Reading a minibinder interface on propanediol dehydratase

A tyrosine on a beta strand, offering both a flat ring and a hydrogen-bonding hydroxyl, stands out at this site on propanediol dehydratase from Enterococcus. The binder is an 85-residue helical miniprotein, and the target chain may be just one domain of the enzyme. All structures and binding effects here are computed, and none is measured.

Target sequence: MVVSDFSIRPQIFIYVTDEKLTATIEYLLYGIEEEGIPYQIVAVSAQEAVAAAYEAAKTSSLSTGVGCDGQKVVLHYKNLAPNQPYLVIDRYQTVSKKQLKAFGSNCARLVKRIPFKDLEENE

Starting binder: NSRPKIYNKVYEFKEKNGLELDADTFQDLVSAIFDMLENNGTPEETVEKLKEKWESEGILDDEKEYILEALRQNLEEIRRELLAQ

Here is the predicted structure of the unmutated complex.
């Protein structure tokens, strides 16, 4: 139904492999929220973040997906090769809150097609 | 070279040349440049491959020809700047 398509906000999908992981990406979510792009978090059975991110991107009407498996956070886009995501932070639970927030901002910036923030600023 | 840095260069390129790019076209440019750097390709080869891709998909039009010409004028500099990083 065409009317329902206009009543549903375009969203980034964030696939987490365990619902408890949502708490570990709080600052990533803050980064997306600051950029003003809506998102939805879905717990999925996938075992790793890259595959989860790709499936999220395929489901998203914005073609943009994030995957989280407790070790990696991954930004993916529907038209990329499934094993070649846009951004990855490995061991994301050990990085600064600033870096995780910048990753979240970049997920939204991909949607907006505006420049990415540099994730390497902490060196 | 990483996709985020290439992404930023495509943004700069579109702004410099006054281009309006839809999402798929923007990402096609990012992917073309990514492949150029990964495969040590030349700017001319890269533009020709992108043109062939758009021809094969049936979406090559006057706007895309204009984008390709802008790319021909700028891609050597873009390549140099990305390799210098």
């Amino acid at each position: 139904m065409v009317v329902s398509d206009f009543s549903i906000r375009p969203q980034i999908f964030i696939y987490v492999t365990d619902e408890k992981l949502t708490a570990t990406i709080e600052y990533l979510l803050y980064g997306i929220e600051e950029e003003g792009i809506p998102y939805q978090i879905v717990a999925v059975s996938a075992q790793e973040a890259v595959a989860a991110a790709y499936e999220a991107a395929k489901t998203s009407s914005l073609s943009t997906g994030v995957g989280c498996d407790g070790q990696k956070v991954v930004l993916h886009y529907k038209n990329l090769a499934p094993n070649q995501p846009y951004l990855v932070i490995d061991r994301y639970q050990t990085v600064s809150k600033k870096q995780l927030k910048a990753f979240g901002s970049n997920c939204a910036r991909l949607v907006k097609r505006i420049p990415f923030k540099d994730l390497e600023e902490n060196e | 070279n990483s996709r985020p840095k290439i992404y930023n260069k495509v943004y700069e390129f579109k702004e410099k040349n006054g281009l309006e790019l839809d999402a798929d076209t923007f990402q096609d440019l990012v992917s073309a440049i990514f492949d150029m750097l990964e495969n040590n390709g030349t700017p001319e080869e890269t533009v020709e491959k992108l043109k062939e891709k758009w021809e094969s998909e049936g979406i090559l039009d006057d706007e895309k020809e204009y984008i390709l010409e802008a790319l021909r004028q700028n891609l050597e500099e873009i390549r140099r700047e990305l390799l210098a990083q």

That tyrosine is target Tyr86. Binder helix 1 lies against it and a target loop running from Arg113 to Phe116, while helix 2 reaches Tyr86, Tyr77, Asn79 and Arg113. Every substitution is in the binder, and all residues mentioned from position 77 upward are the target's. Each candidate is compared with the baseline, the best design up to that point, which is initially the starting binder.

With P4S and F26H, the modelled interface deteriorates. Pro4, early in helix 1, rests against target Leu87 and Phe116, whereas serine keeps only Phe116. On helix 2, Phe26 leans on target Arg113, but histidine finds no lasting partner. Binder Arg3 gains a hydrogen bond to Gln84 and Val30 settles against Tyr86, while Tyr7 loses its bond to the Arg113 backbone. Reduced nonpolar contact is a plausible cause, though either substitution could be responsible.

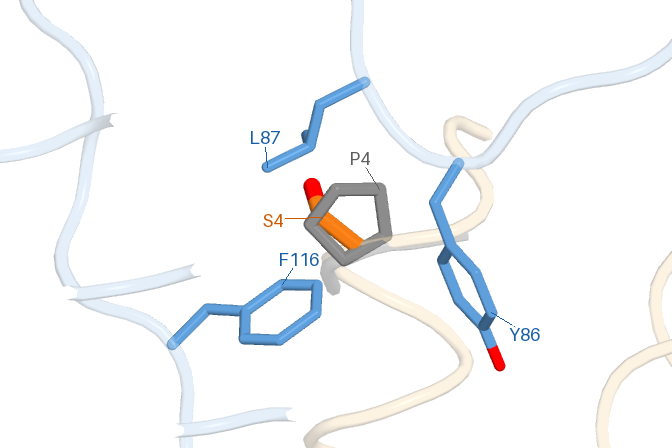
P4S near target Tyr86, Leu87 and Phe116, with the old side chain gray, the new one orange and target residues blue. In every panel, a dashed line is a polar contact in that particular model; the text follows the consensus of the predictions, so the two can differ.

Y7V with A23D makes the modelled interface deteriorate sharply. Binder Tyr7 touches target Tyr86, Leu110 and the stretch from Arg113 to Phe116, and hydrogen-bonds to the backbone of Arg109, Arg113 and Ile114. The candidate has no reliable placement on the target, so its new contacts are unknown. Valine is probably too short to fill the ring's space, but aspartate also adds a charge where Ala23 grazes Tyr77 and Arg113.

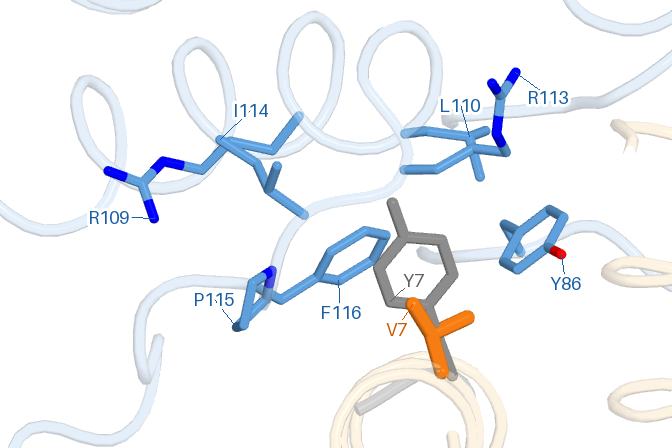
Y7V among target Tyr86, Leu110, Arg113, Ile114 and Phe116.

Y11R is tried alone, and the modelled interface deteriorates badly. Tyr11, one helical turn beyond Tyr7, covers target Ile114 and Pro115; with arginine, no dependable bound arrangement emerges. A flexible, charged side chain presumably makes a poor cover for this nonpolar patch, especially near the positive Arg113.

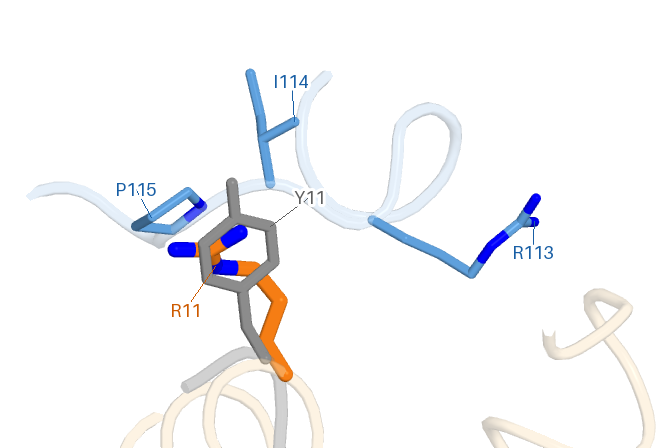
Y11R beside target Arg113, Ile114 and Pro115.

The combination K14G, F26H and V30A brings a large deterioration in the modelled interface. Binder Lys14 and Val30 only brush target Arg113 and Tyr86, respectively, while Phe26 sits against Arg113. The candidate cannot be positioned with confidence. Smaller side chains remove surface, and glycine tends to loosen a helix, so several causes are possible.

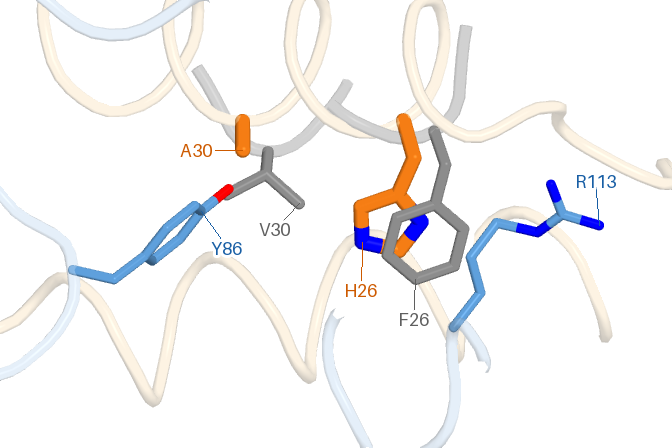
F26H and V30A near target Tyr86 and Arg113.

For R3H, K5R and A23I together, the modelled interface deteriorates severely. Binder Arg3 lies along target Leu80 and Tyr86, while Lys5 just reaches Glu120 and Ala23 has only marginal contact. The new binding geometry is uncertain. Histidine may lack arginine's reach, or isoleucine may crowd the space beside Tyr77 and Arg113.

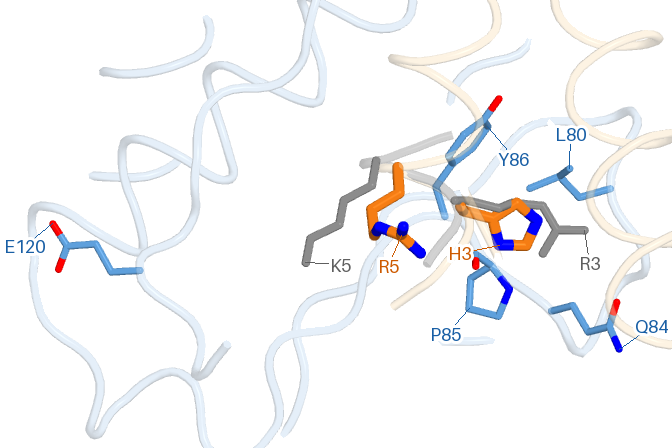
R3H and K5R near target Leu80, Tyr86 and Glu120.

Under Y7W and Q27F, the modelled interface again deteriorates sharply. Binder Gln27, on helix 2, touches target Tyr77 and Tyr86 and hydrogen-bonds to the latter, which a phenylalanine side chain cannot do. Tryptophan also needs more room than Tyr7. No trustworthy complex results, perhaps because both sides of Tyr86 are disturbed at once.

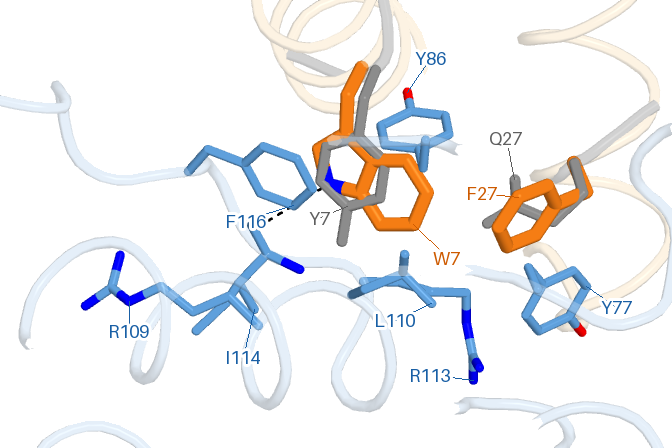
Y7W and Q27F around target Tyr77, Tyr86, Leu110 and Phe116.

The next candidate carries R3E, Y11F and A23G, and its modelled interface deteriorates steeply. It reverses the charge facing target Leu80 and Tyr86, removes the hydroxyl from the ring over Ile114 and Pro115, and puts glycine into helix 2. With no credible placement to inspect, this does not show that the hydroxyl of binder Tyr11 is needed.

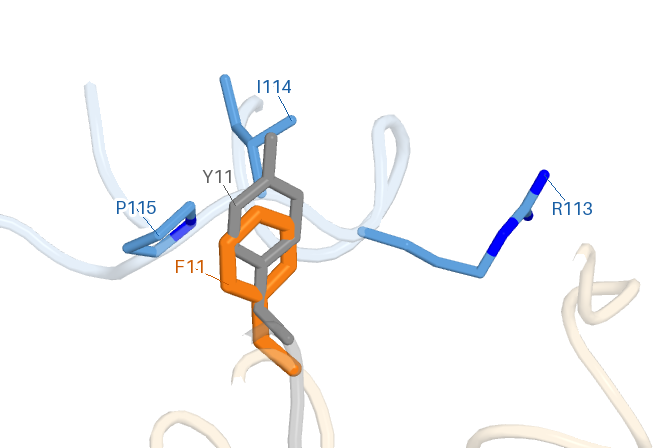
Y11F next to target Arg113, Ile114 and Pro115.

With Y7H alone, the modelled interface improves. Histidine retains contact with target Leu110 and Phe116 and the hydrogen bond to the Ile114 backbone. It gives up tyrosine's bonds to the Arg109 and Arg113 backbone but forms one to Tyr86, and the backbone of binder Leu21 now bonds to Arg113. A shorter ring may seat more comfortably here, even though it touches less of the loop. This candidate becomes the baseline.

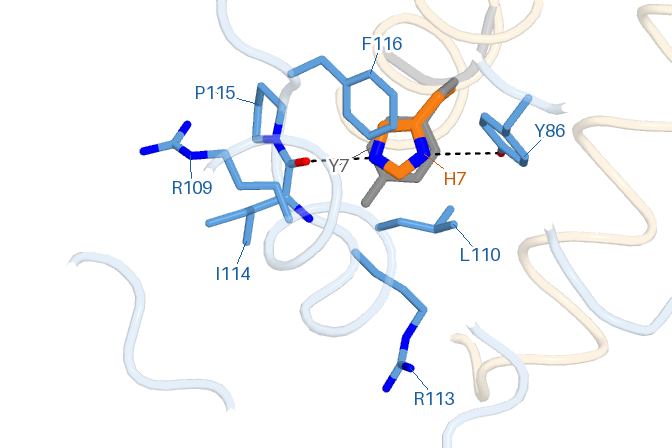
Y7H surrounded by target Tyr86, Arg109, Leu110, Ile114 and Phe116.

Adding H7Q, F26R and Q27Y causes the modelled interface to deteriorate greatly. Glutamine can hydrogen-bond like His7 but offers no ring to target Leu110 and Phe116. Arginine at binder position 26 brings a like charge toward Arg113, and tyrosine is bulkier than the Gln27 bonded to Tyr86. Any of these could explain why the candidate finds no convincing position.

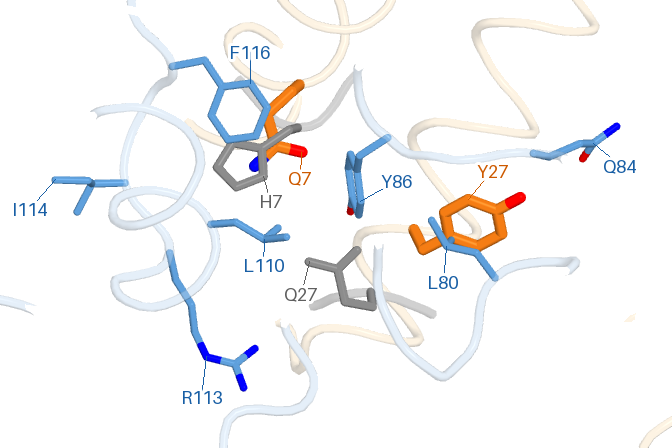
H7Q and Q27Y near target Leu80, Tyr86, Leu110 and Phe116.

K9A leaves the modelled interface essentially unchanged. Neither lysine nor alanine at this helix 1 position makes sustained contact with the target, which fits the neutral result. The baseline keeps Lys9.

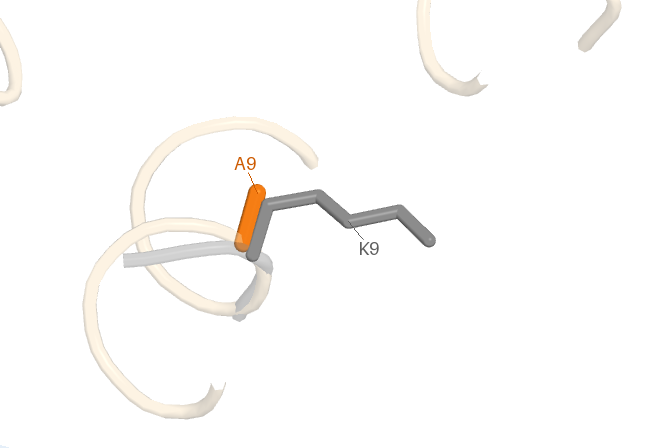
K9A, with no target residue close enough to be drawn.

When R3M accompanies H7V, the modelled interface deteriorates markedly. Methionine keeps a long side chain where Arg3 meets target Leu80 and Tyr86, but drops the charge. Valine has neither the ring of His7 nor any way to supply its side-chain bonds to Tyr86 and Ile114. The placement is unreliable, as in the earlier Val7 candidate, which casts suspicion on valine without isolating it.

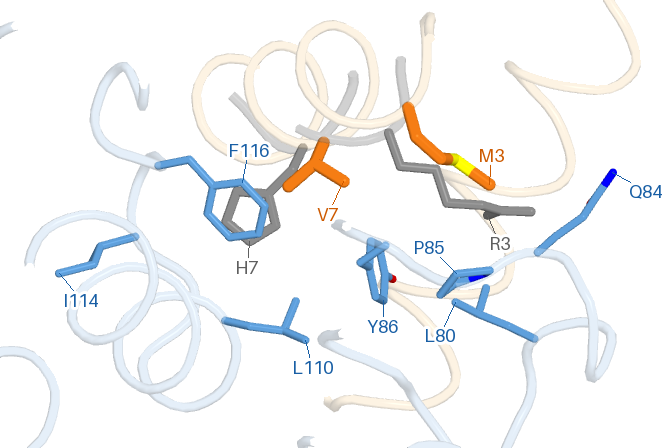
H7V and R3M near target Leu80, Tyr86, Leu110 and Phe116.

P4V on its own makes the modelled interface deteriorate. In this baseline Pro4 contacts only target Phe116, while valine reaches Leu87 as well, so the contacts do not explain the result. Proline often suits the first turn of a helix, and that structural role would fit both this outcome and the serine one.

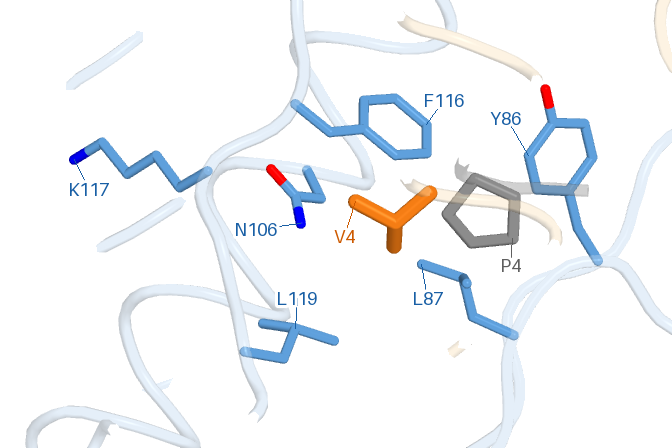
P4V beside target Tyr86, Leu87 and Phe116.

With I6V, N39E and K51R, the modelled interface improves. These positions lie in binder helices 1, 2 and 3, respectively, and none engages the target steadily before or after. Contacts give no explanation, although an indirect effect on the helical bundle is conceivable. All three substitutions enter the baseline, with no way to credit one.

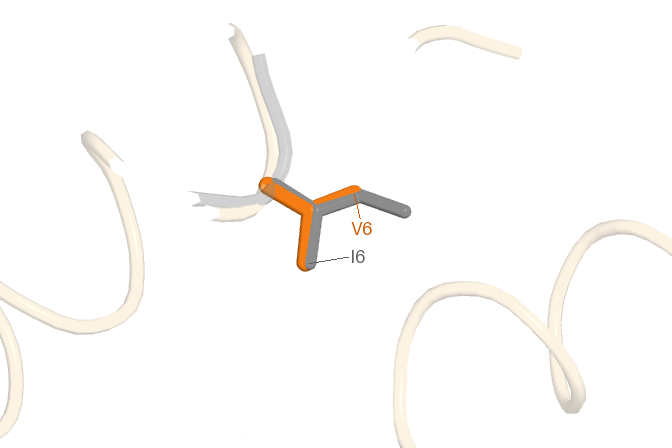
I6V, with no target residue near enough to appear.

Pairing H7L with V30D produces a severe deterioration of the modelled interface. Here His7 touches target Tyr86 and Phe116 and bonds to Tyr86 and the Ile114 backbone. Leucine is neither flat nor polar, and aspartate puts a charge where binder Val30 skims the Tyr86 ring. The bound arrangement is left unresolved, and either change might account for that.

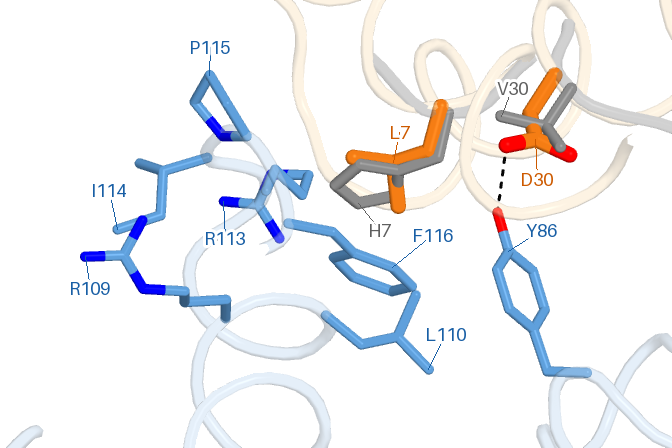
H7L and V30D near target Tyr86, Leu110, Ile114 and Phe116.

After N8S and D22S, the modelled interface deteriorates substantially. Binder Asn8 nestles against target Pro115 and Phe116 and hydrogen-bonds to the Phe116 backbone. Serine keeps that bond and the Pro115 contact but no longer rests against Phe116. Binder loop position 22 only grazes Arg113 either way, though it loses a complementary negative charge. Both losses may matter, but the visible change is modest for so large an effect.

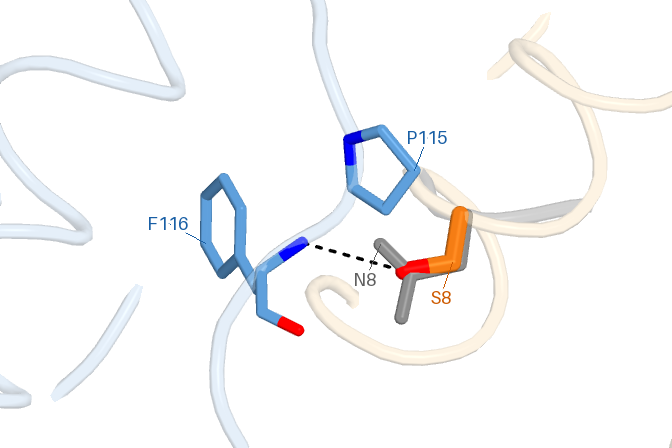
N8S beside target Pro115 and Phe116.

Y11F, Q27R and S31T together make the modelled interface deteriorate drastically. Position 11 keeps a ring for target Ile114 and Pro115, and binder Ser31 has little more than a glancing contact with Leu80 to lose. Replacing the neutral Gln27 with a long cation beside Tyr77 and Tyr86 is the boldest chemical change. However, the candidate cannot be placed reliably, and Y11F has appeared in a similar outcome before.

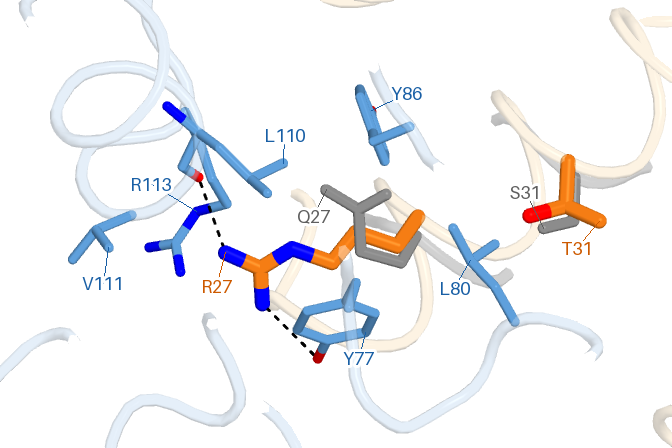
Q27R and S31T near target Tyr77, Leu80 and Tyr86.

On introducing H7F and F26Y, the modelled interface improves. Phenylalanine gives up the hydrogen bonds of His7, keeps contact with target Tyr86 and Phe116, and extends to Leu110 and Arg113. Tyr26 lies against Arg113 as Phe26 did, while binder Asp24 loses a bond to Tyr77 present in the preceding baseline. A good ring fit at position 7 may matter more than hydrogen bonding, though Tyr26 could contribute too. Both substitutions join the baseline.

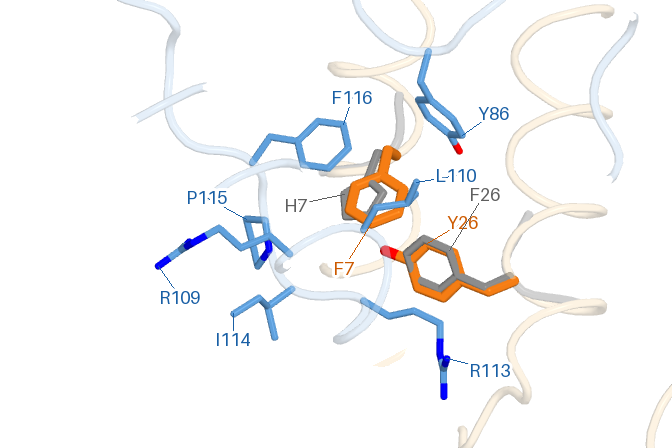
H7F and F26Y near target Tyr86, Leu110, Arg113 and Phe116.

With D24T, Q27W and V30I, the modelled interface deteriorates heavily. Binder Asp24 hydrogen-bonds to target Asn79, and Gln27 to Tyr86. Threonine may not preserve the former bond, while tryptophan and isoleucine add bulk around Tyr86. Crowding is a reasonable guess, but there is no dependable bound structure to confirm it.

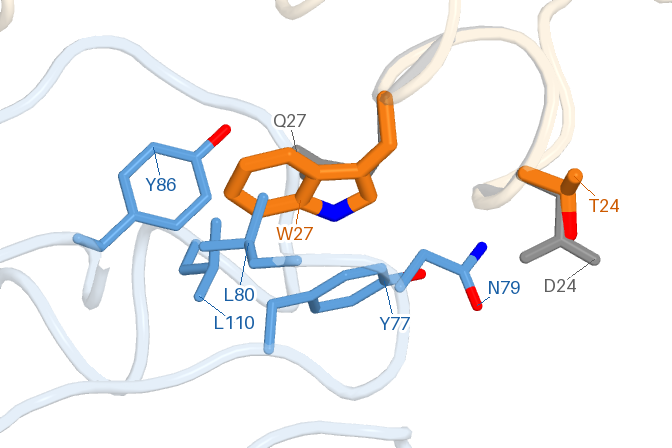
Q27W and D24T, with the variant laid onto the earlier design's pose, near target Tyr77, Asn79 and Tyr86.

The best design overall differs from the start by I6V, Y7F, F26Y, N39E and K51R. Its modelled interface is greatly improved over the starting one and is predicted with confidence.

Final binder: NSRPKVFNKVYEFKEKNGLELDADTYQDLVSAIFDMLEENGTPEETVEKLREKWESEGILDDEKEYILEALRQNLEEIRRELLAQ

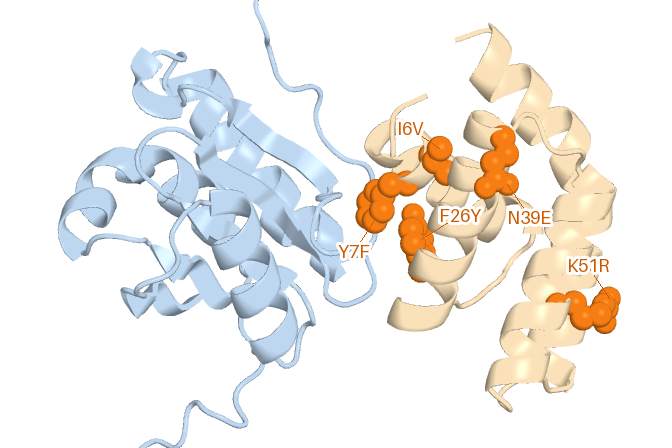
The whole final complex, with the target pale blue, the binder pale orange and side chains that differ from the start as orange spheres.

For this target, the predictions favor a single aromatic ring at binder position 7, between target Tyr86, Leu110 and Phe116. Histidine does better than tyrosine, and phenylalanine appears in the best design alongside Tyr26. Candidates with valine, leucine, glutamine or tryptophan there fare much worse, always with other substitutions present. Along the same helix, they favor Arg3 against Leu80 and Tyr86, Pro4 against Leu87 and Phe116, Asn8 bonding to the Phe116 backbone, and Tyr11 over Ile114 and Pro115.

On helix 2, the predictions favor Asp24 as a partner for target Asn79, phenylalanine or tyrosine at position 26 against Arg113, and a neutral, hydrogen-bonding Gln27 at Tyr86. The clearest things to avoid, because each is tested alone, are arginine at binder position 11 and valine at position 4. Combined substitutions also argue, less directly, against large rings or arginine at position 27, histidine or arginine at 26, and serine at 8.